Designing a minibinder against a death-on-curing family toxin

The target is a type II toxin-antitoxin system death-on-curing family toxin from Micromonospora endophytica.

Target sequence: MAKVRDAGILVAAATRPHAHLVGRAVYPTALDKAAALLHGLMMWRPLDLWNAGLAWAAMRVFLSRSGLTFSMPAKERMALTDALTSGEVNSVEELAVRLSPYLEMSS

Starting binder sequence: MSEKLKKLLEKFFEKNPDISEKSRKKLEKIADKLEKAGKIFEKYYGGNLSDETEDTLVAIAQIIFLRQVLGMPLEEAIDRVTKMEREQ

Predicted structure:
């Protein structure tokens, strides 16, 4: 069972998608916000284990609440997780690009 | 624990009446820990967490609780948490 390693990291990860600088959203679209959330939870490791699972689940909840359907297959999610943890994908912008083909507007 | 967080947890428990008192206390403990960390963050940030941030943090707490404490299947947990906001 995963335990919270650092509650402050969870707060920081939850704050990140909604950040503003000089009155402008740092992550302006739902996709950008979802990518920021996923990246923070996965990379900052607020839990002692299951951080990738939490990151994908939280991002999926966020996208669904934003009126989007996310359809990335599990095999591709695993590959993207590996790319993030290896440093091959090292920015929220690149992550958002990788996620974008799997988004559709729900109604 | 703030009144806003208390209301969110009460609504969650009303919609999930089969959760034992022991398990409810576990979620309350997780949520309280996150709220205390959030208050420290607000002190250094110089303002309150936004409603959007609080919703995200509550969703994270609910995901952890449903999956890791109750053992709910992941797809069901995601669906349940998604719907909590929409159903008020």
């Amino acid at each position: 069972m995963a335990k919270v390693r650092d509650a402050g990291i969870l707060v920081a990860a939850a704050t990140r998608p909604h950040a503003h600088l000089v009155g402008r959203a740092v992550y302006p679209t739902a996709l950008d916000k979802a990518a920021a959330l996923l990246h923070g939870l996965m990379m900052w490791r607020p839990l002692d284990l299951w951080n990738a699972g939490l990151a994908w689940a939280a991002m999926r909840v966020f996208l669904s609440r934003s009126g989007l359907t996310f359809s990335m297959p599990a095999k591709e999610r695993m590959a993207l997780t590996d790319a993030l943890t290896s440093g091959e994908v090292n920015s929220v912008e690149e992550l958002a690009v990788r996620l974008s083909p799997y988004l559709e507007m729900s109604s | 624990m703030s009144e806003k967080l208390k209301k969110l947890l009460e609504k969650f428990f009303e919609k999930n009446p089969d959760i034992s008192e022991k398990s409810r206390k576990k979620l309350e403990k997780i949520a309280d820990k996150l709220e205390k960390a959030g208050k420290i963050f607000e002190k250094y940030y110089g303002g309150n967490l936004s409603d959007e941030t609080e919703d995200t943090l509550v969703a994270i707490a609910q995901i952890i609780f449903l999956r890791q404490v109750l053992g709910m299947p992941l797809e069901e947990a995601i669906d349940r948490v998604t719907k909590m906001e929409r159903e008020q």

All structures and binding changes here come from a computational model's assessment of predicted interfaces, not from measurement.

Problem: What happens when the binder's Ala37 in helix 2 changes to Phe and Thr56 in helix 3 to Tyr?

Solution: The pair is predicted to impair binding. Phe37 reaches beyond the target's Ala7 to Gly8 and Val11. Tyr56 gains the target's Pro17 and Phe62 but gives up Ala14 and the hydrogen bond to His18. Either ring may be too bulky, and the starting design stays.

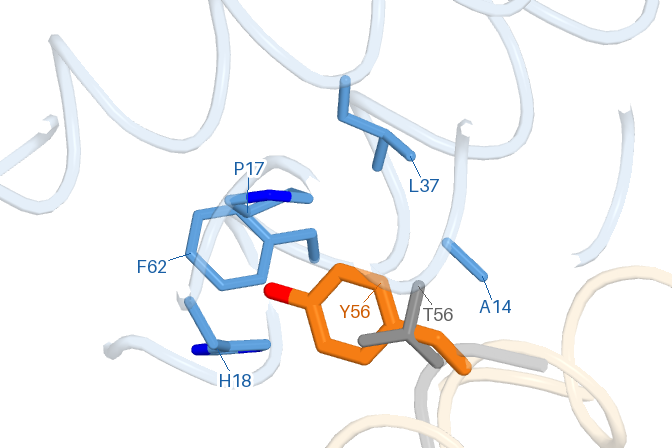
Thr56 to Tyr near the target's Ala14, Pro17, His18 and Phe62, with the old side chain gray, the new one orange and target residues blue. Only one of the repeated predictions is pictured each time, with dashes for its possible hydrogen bonds; the text follows the consensus of the predictions, so the two can differ.

Problem: How does a candidate with Thr53 to Ser and Gln68 to Ser, both in helix 3, compare?

Solution: Predicted affinity is about the same, so neither is kept. Ser53 holds the target's Thr15 but loses Ala14. Ser68 still hydrogen-bonds to the backbone of the target's Ala2 but leaves Trp50. Binder residues Ile60 and Leu74 pick up Ala14 and Trp50 respectively, which may compensate.

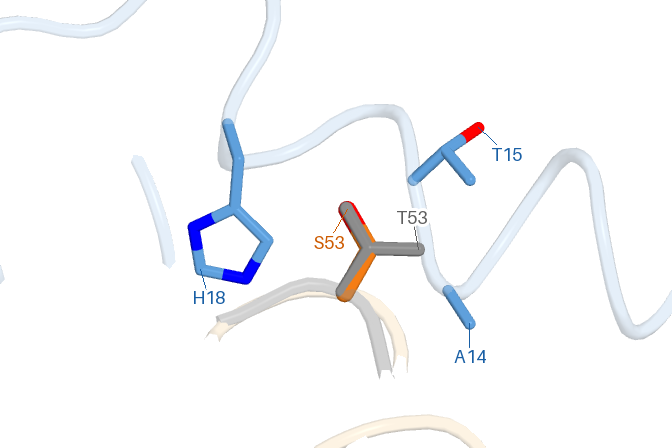
Thr53 to Ser beside the target's Ala14, Thr15 and His18.

Problem: What follows from Gln62 to Lys and Ile63 to Ala in helix 3?

Solution: The calculation strongly disfavors this candidate, and it is dropped. The model can no longer place the binder reliably. Ile63 had nestled among the target's Trp50, Leu54, Ala57, Ala58 and Val61, a hydrophobic patch that alanine probably cannot fill. Lysine could also repel the target's nearby Arg65.

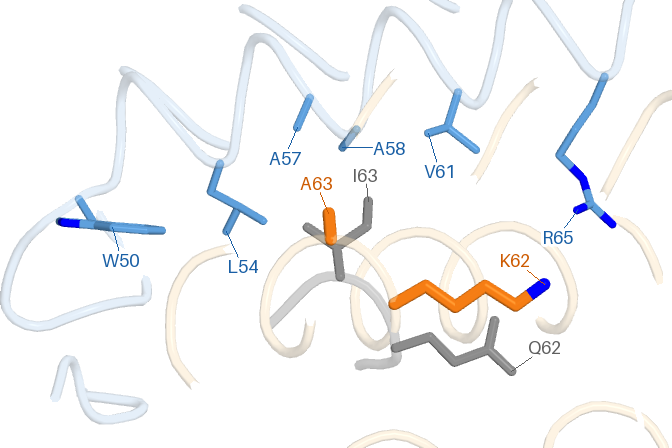
Ile63 to Ala and Gln62 to Lys, with the target's Trp50, Leu54, Val61 and Arg65.

Problem: What is the effect of Leu57 to Lys in helix 3, with Glu85 to Asp in the terminal loop?

Solution: Predicted affinity is much lower, and both are discarded. Leu57 lay against the target's Leu10, Val11 and Ala14, whereas lysine only grazes the latter two. Asp85 preserves the salt bridge to the target's Arg65, so the likelier cause is a charge placed on a nonpolar surface.

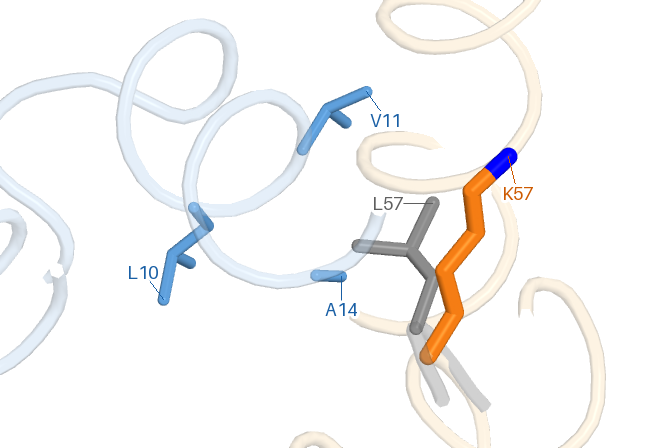
Leu57 to Lys facing the target's Leu10, Val11 and Ala14.

Problem: How does the binder fare with Thr56 to Ile in helix 3 and Ile78 to Val in helix 4?

Solution: These mutations are predicted to improve binding, making this the best design so far. Ile56 gives up the hydrogen bond to the target's His18, but keeps Ala14 and Leu37 and adds Pro17 and Phe62. Val78 stays on the target's Ala57 and Arg60 while losing Val61. A compact hydrophobic side chain plausibly suits the largely nonpolar pocket around position 56, though the two mutations are not tested apart.

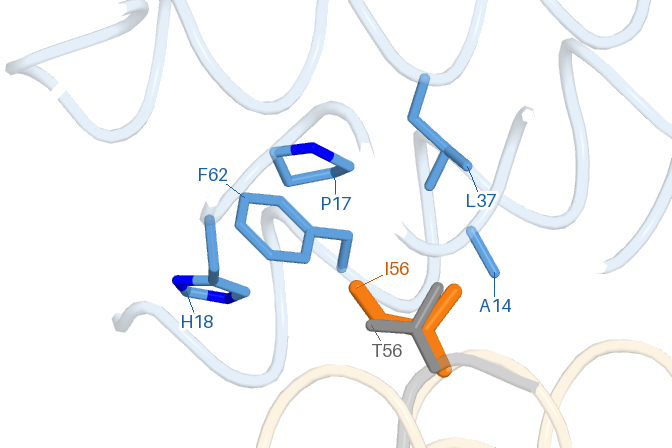
Thr56 to Ile among the target's Ala14, Pro17, His18, Leu37 and Phe62.

Problem: What do Gly38 to Glu and Phe41 to Tyr in helix 2 do alongside Glu75 to Gly in helix 4?

Solution: They leave predicted affinity essentially unchanged and are not adopted. Position 38 still just brushes the target's Val11, and Tyr41 covers Val11 and Thr15 as phenylalanine did. Gly75 loses the salt bridge to the target's Arg60, suggesting that this pairing adds little.

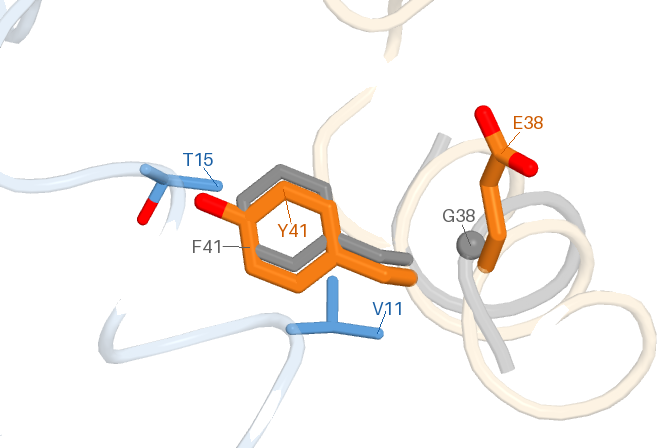
Phe41 to Tyr and Gly38 to Glu near the target's Val11 and Thr15.

Problem: What comes of Phe41 to Leu, Val81 to Ala in helix 4, and Glu85 to Arg?

Solution: The combination is expected to reduce affinity and is set aside. Leu41 no longer reaches the target's Thr15. Ala81 keeps its backbone hydrogen bond to the target's Arg65 but loses Val61, and Arg85 brings a positive charge close to that same arginine. Lost packing and repulsion could both contribute.

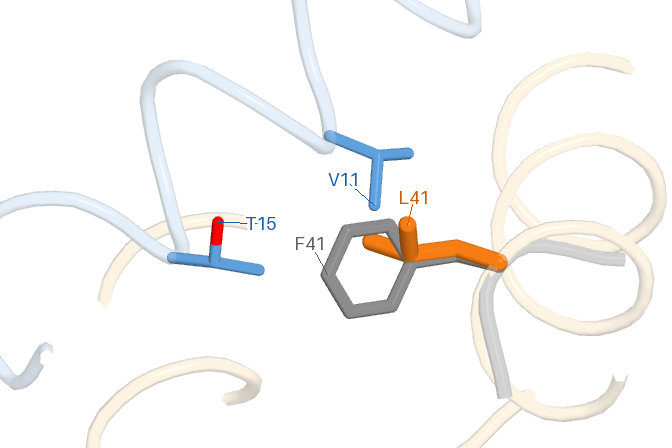
Phe41 to Leu beside the target's Val11 and Thr15.

Problem: How does the design respond to Ile56 to Tyr, Ile60 to Pro and Ile63 to Thr, all in helix 3?

Solution: This candidate is expected to hurt binding severely and is rejected. No reliable bound arrangement emerges. These isoleucines had covered a hydrophobic stretch of the target that includes Leu10, Leu37, Leu41, Leu54 and Val61. Proline may distort the helix, tyrosine may crowd its pocket, and threonine offers less nonpolar surface.

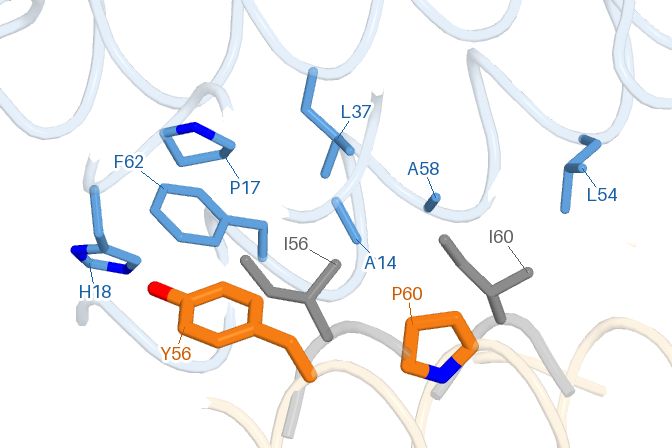
Ile56 to Tyr and Ile60 to Pro, laid onto the earlier design's pose near the target's Ala14, Leu37, Leu54 and Phe62.

Problem: What about Ile63 to Trp and Arg67 to Phe in helix 3, with Thr82 to Leu in helix 4?

Solution: Predicted affinity falls sharply, so none is carried forward. The binder's placement is again uncertain. Ile63 and Arg67 had both met the target's Trp50, while Thr82 made only glancing contact nearby Ser64. The large rings may not fit. Position 63 seems sensitive to size and shape, although it never changes alone.

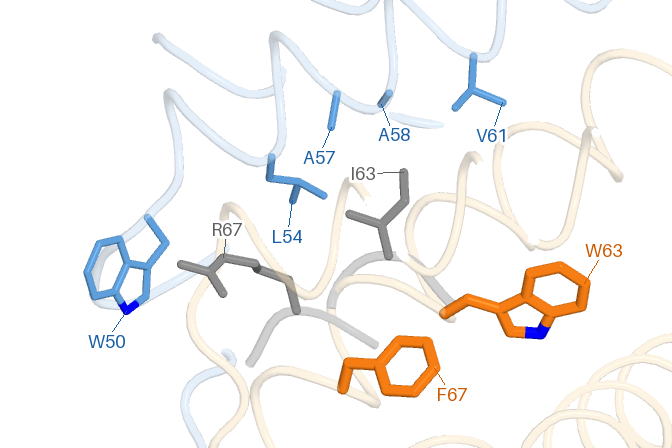
Ile63 to Trp and Arg67 to Phe, with the target's Trp50, Leu54 and Val61.

Problem: What does Glu52 to Leu in helix 3 do on its own?

Solution: It is disfavored by the calculation and is not kept. Glutamate rested against the target's His18, and leucine adds the target's Pro17, Lys33 and Phe62. Elsewhere, binder Leu34 loses Ala7 and binder Ile63 loses Val61. An acidic side chain may suit this spot near histidine and lysine better, even though leucine touches more.

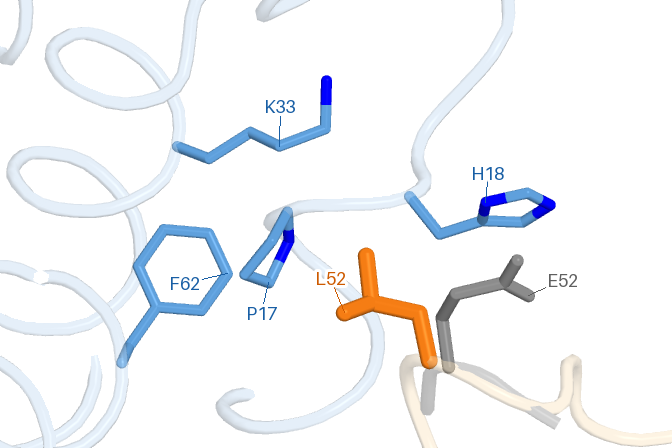
Glu52 to Leu near the target's Pro17, His18, Lys33 and Phe62.

Problem: How does Glu75 to Tyr in helix 4 affect the design?

Solution: The calculation shows no clear preference, so glutamate stays. Tyrosine loses the salt bridge to the target's Arg60 and finds no lasting replacement. As with glycine earlier, the bridge appears dispensable.

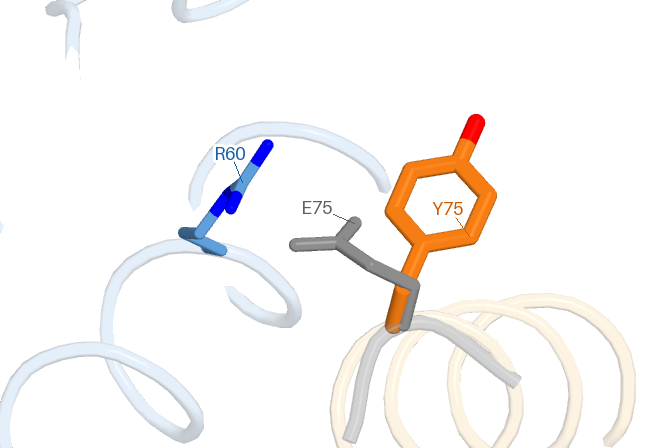
Glu75 to Tyr beside the target's Arg60.

Problem: What results from Leu57 to Phe and Gln68 to His in helix 3?

Solution: The pair is predicted to impair binding greatly and is dropped. Phe57 touches the target's Val11 and Ala14 as leucine did, but its bulk may shift the helix, since binder Thr53 loses Ala14 and Ile63 loses Val61. His68 gains the target's Met1 but lacks the hydrogen bond to the Ala2 backbone, which both glutamine and serine made. Either mutation could be responsible.

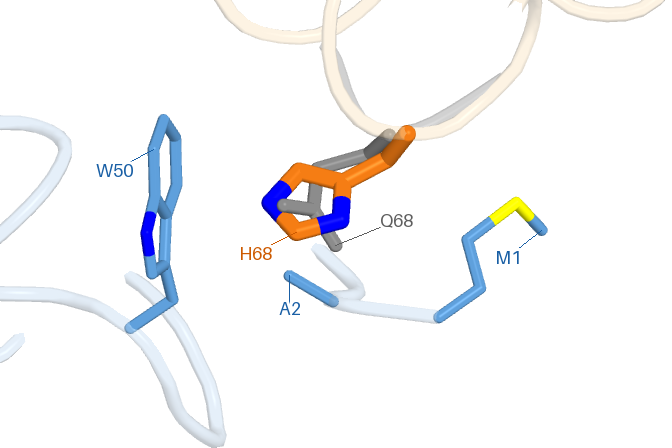
Gln68 to His near the target's Met1, Ala2 and Trp50.

Problem: What happens with Gln62 to Met alone in helix 3?

Solution: It is expected to enhance affinity, and this candidate becomes the best design so far. Glutamine only skimmed the target's Arg65, and methionine has no consistent partner on the target, so the contacts do not explain the gain.

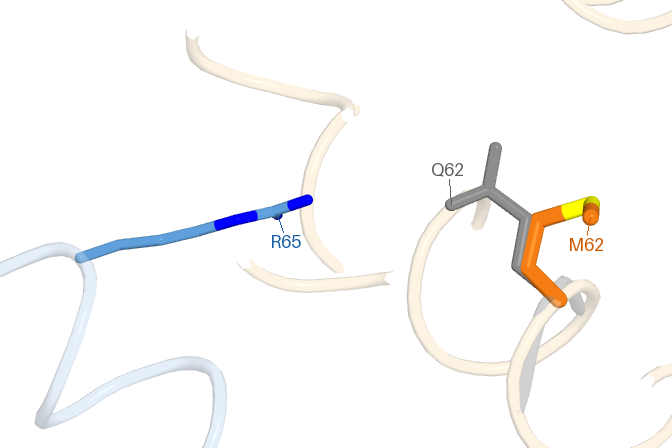
Gln62 to Met with the target's Arg65.

Problem: How does Phe41 to His in helix 2 compare?

Solution: Predicted binding holds about level, and phenylalanine remains. Histidine spans the target's Val11 and Thr15, as phenylalanine and tyrosine do and leucine does not. A flat ring seems sufficient here, even a polar one.

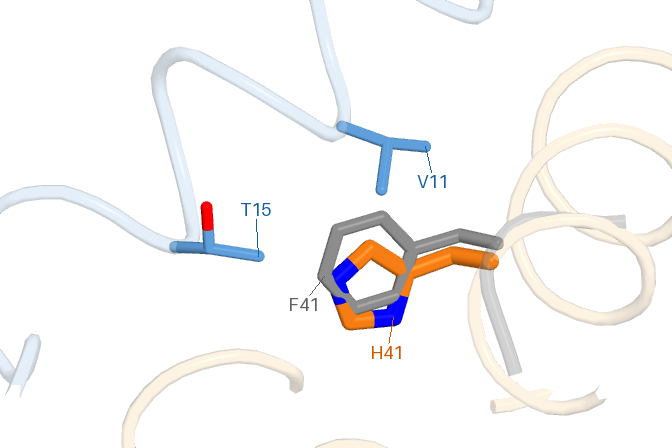
Phe41 to His beside the target's Val11 and Thr15.

Problem: What is the effect of Glu52 to Asp, Ala61 to Met and Arg67 to Lys, all in helix 3?

Solution: Predicted affinity is higher, so all three enter the best design so far. Asp52 stays against the target's His18 and Lys67 against Trp50, each keeping its charge, while Met61 has no regular contact with the target. Binder Leu34 and Leu57 regain the target's Ala7 and Leu10 respectively. The binder may seat slightly differently, but no single mutation can be credited.

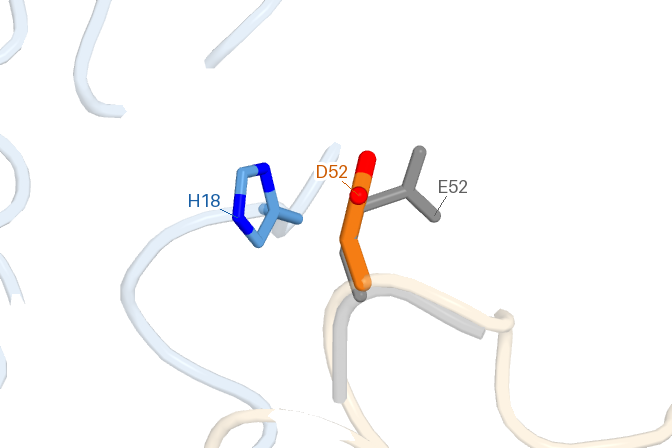
Glu52 to Asp beside the target's His18.

Problem: What follows from Val69 to Arg at the end of helix 3?

Solution: The mutation is expected to hurt binding and is left out. Arginine makes fuller contact with the target's Met1 than valine did, so lost contact is not the explanation. A positive charge may be poorly suited beside that nonpolar side chain.

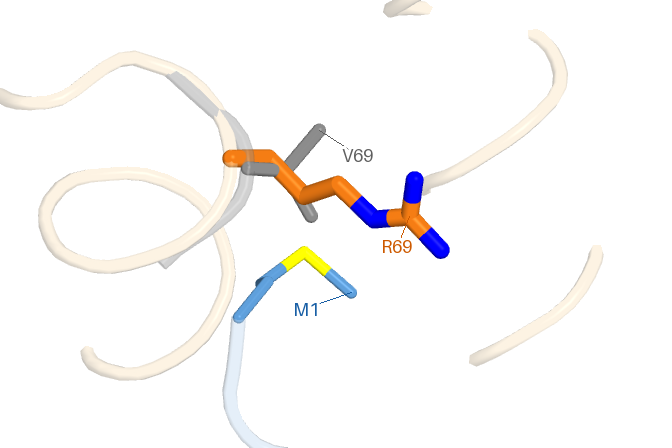
Val69 to Arg near the target's Met1.

Problem: What does Lys33 to Arg in the binder's helix 2 do?

Solution: It is expected neither to help nor to hurt appreciably, and lysine stays. Lysine lightly touched the target's Ala7, while arginine leans on Val4 and hydrogen-bonds to its backbone. A bond at the interface's edge may gain little over bonding to water.

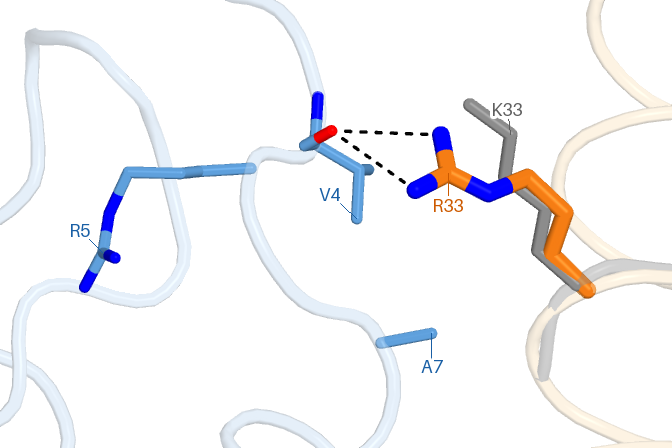
Lys33 to Arg near the target's Val4, Arg5 and Ala7.

Problem: How do Thr53 to Val in helix 3 and Val78 back to Ile in helix 4 fare together?

Solution: Predicted affinity hardly moves, and neither is adopted. Val53 keeps the target's Ala14 and Thr15 and adds His18, while Ile78 meets Ala57 and Arg60 just as valine did. This hints that the earlier gain owed more to Ile56 than to Val78.

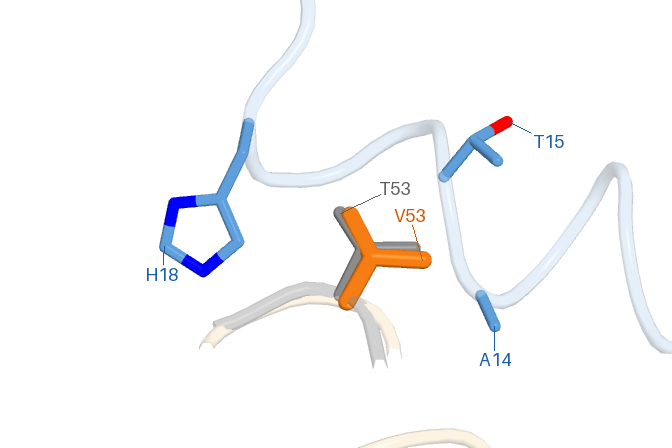
Thr53 to Val beside the target's Ala14, Thr15 and His18.

Problem: What about Val69 to Ile in helix 3?

Solution: The calculation rates it about equal, so valine stays. Isoleucine lies more fully against the target's Met1, as arginine did, but without the predicted penalty. That points to arginine's charge or length as the drawback.

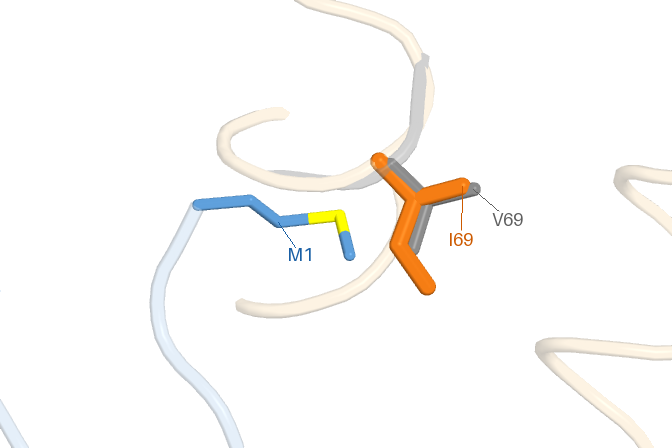
Val69 to Ile near the target's Met1.

The best design overall carries Glu52 to Asp, Thr56 to Ile, Ala61 to Met, Gln62 to Met, Arg67 to Lys and Ile78 to Val. It is predicted to bind far better than the starting design, with a confidently modelled interface.

Final binder sequence: MSEKLKKLLEKFFEKNPDISEKSRKKLEKIADKLEKAGKIFEKYYGGNLSDDTEDILVAIMMIIFLKQVLGMPLEEAVDRVTKMEREQ

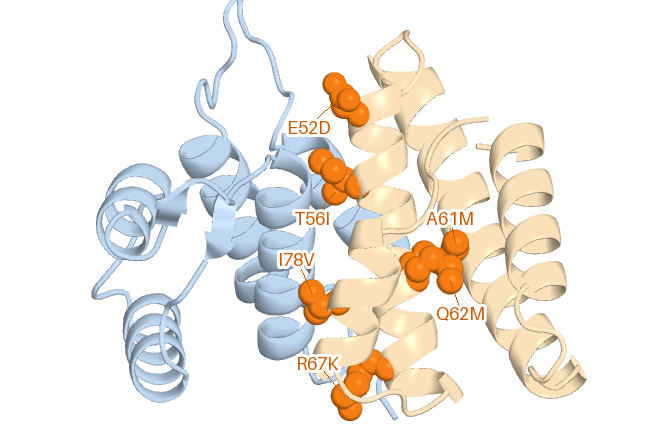
The whole final complex, with the target pale blue, the binder pale orange and side chains that differ from the start as orange spheres.

The predictions favor a binder whose helix 3 presents medium-sized aliphatic side chains to the target's hydrophobic surface. Binder Ile56 meets Ala14, Pro17, Leu37 and Phe62; Leu57 meets Leu10, Val11 and Ala14; Ile60 meets Leu10, Leu41 and Leu54; and Ile63 fills the patch between Trp50 and Val61, with Ile64 alongside.

Around that core, the calculation favors an acidic residue at binder position 52 near the target's His18, a ring at 41 over Val11 and Thr15, and a side chain at 68 that hydrogen-bonds to the Ala2 backbone. It also favors methionine at 62, for reasons the contacts do not show. Binder positions 33, 53 and 75 appear tolerant.

The predictions argue against large rings, charges, proline or much smaller side chains in the core, though that evidence comes from combined mutations. They also disfavor leucine at binder position 52, arginine at 69, and possibly a positive charge at 85 facing the target's Arg65. Extra contacts alone do not reliably raise predicted affinity.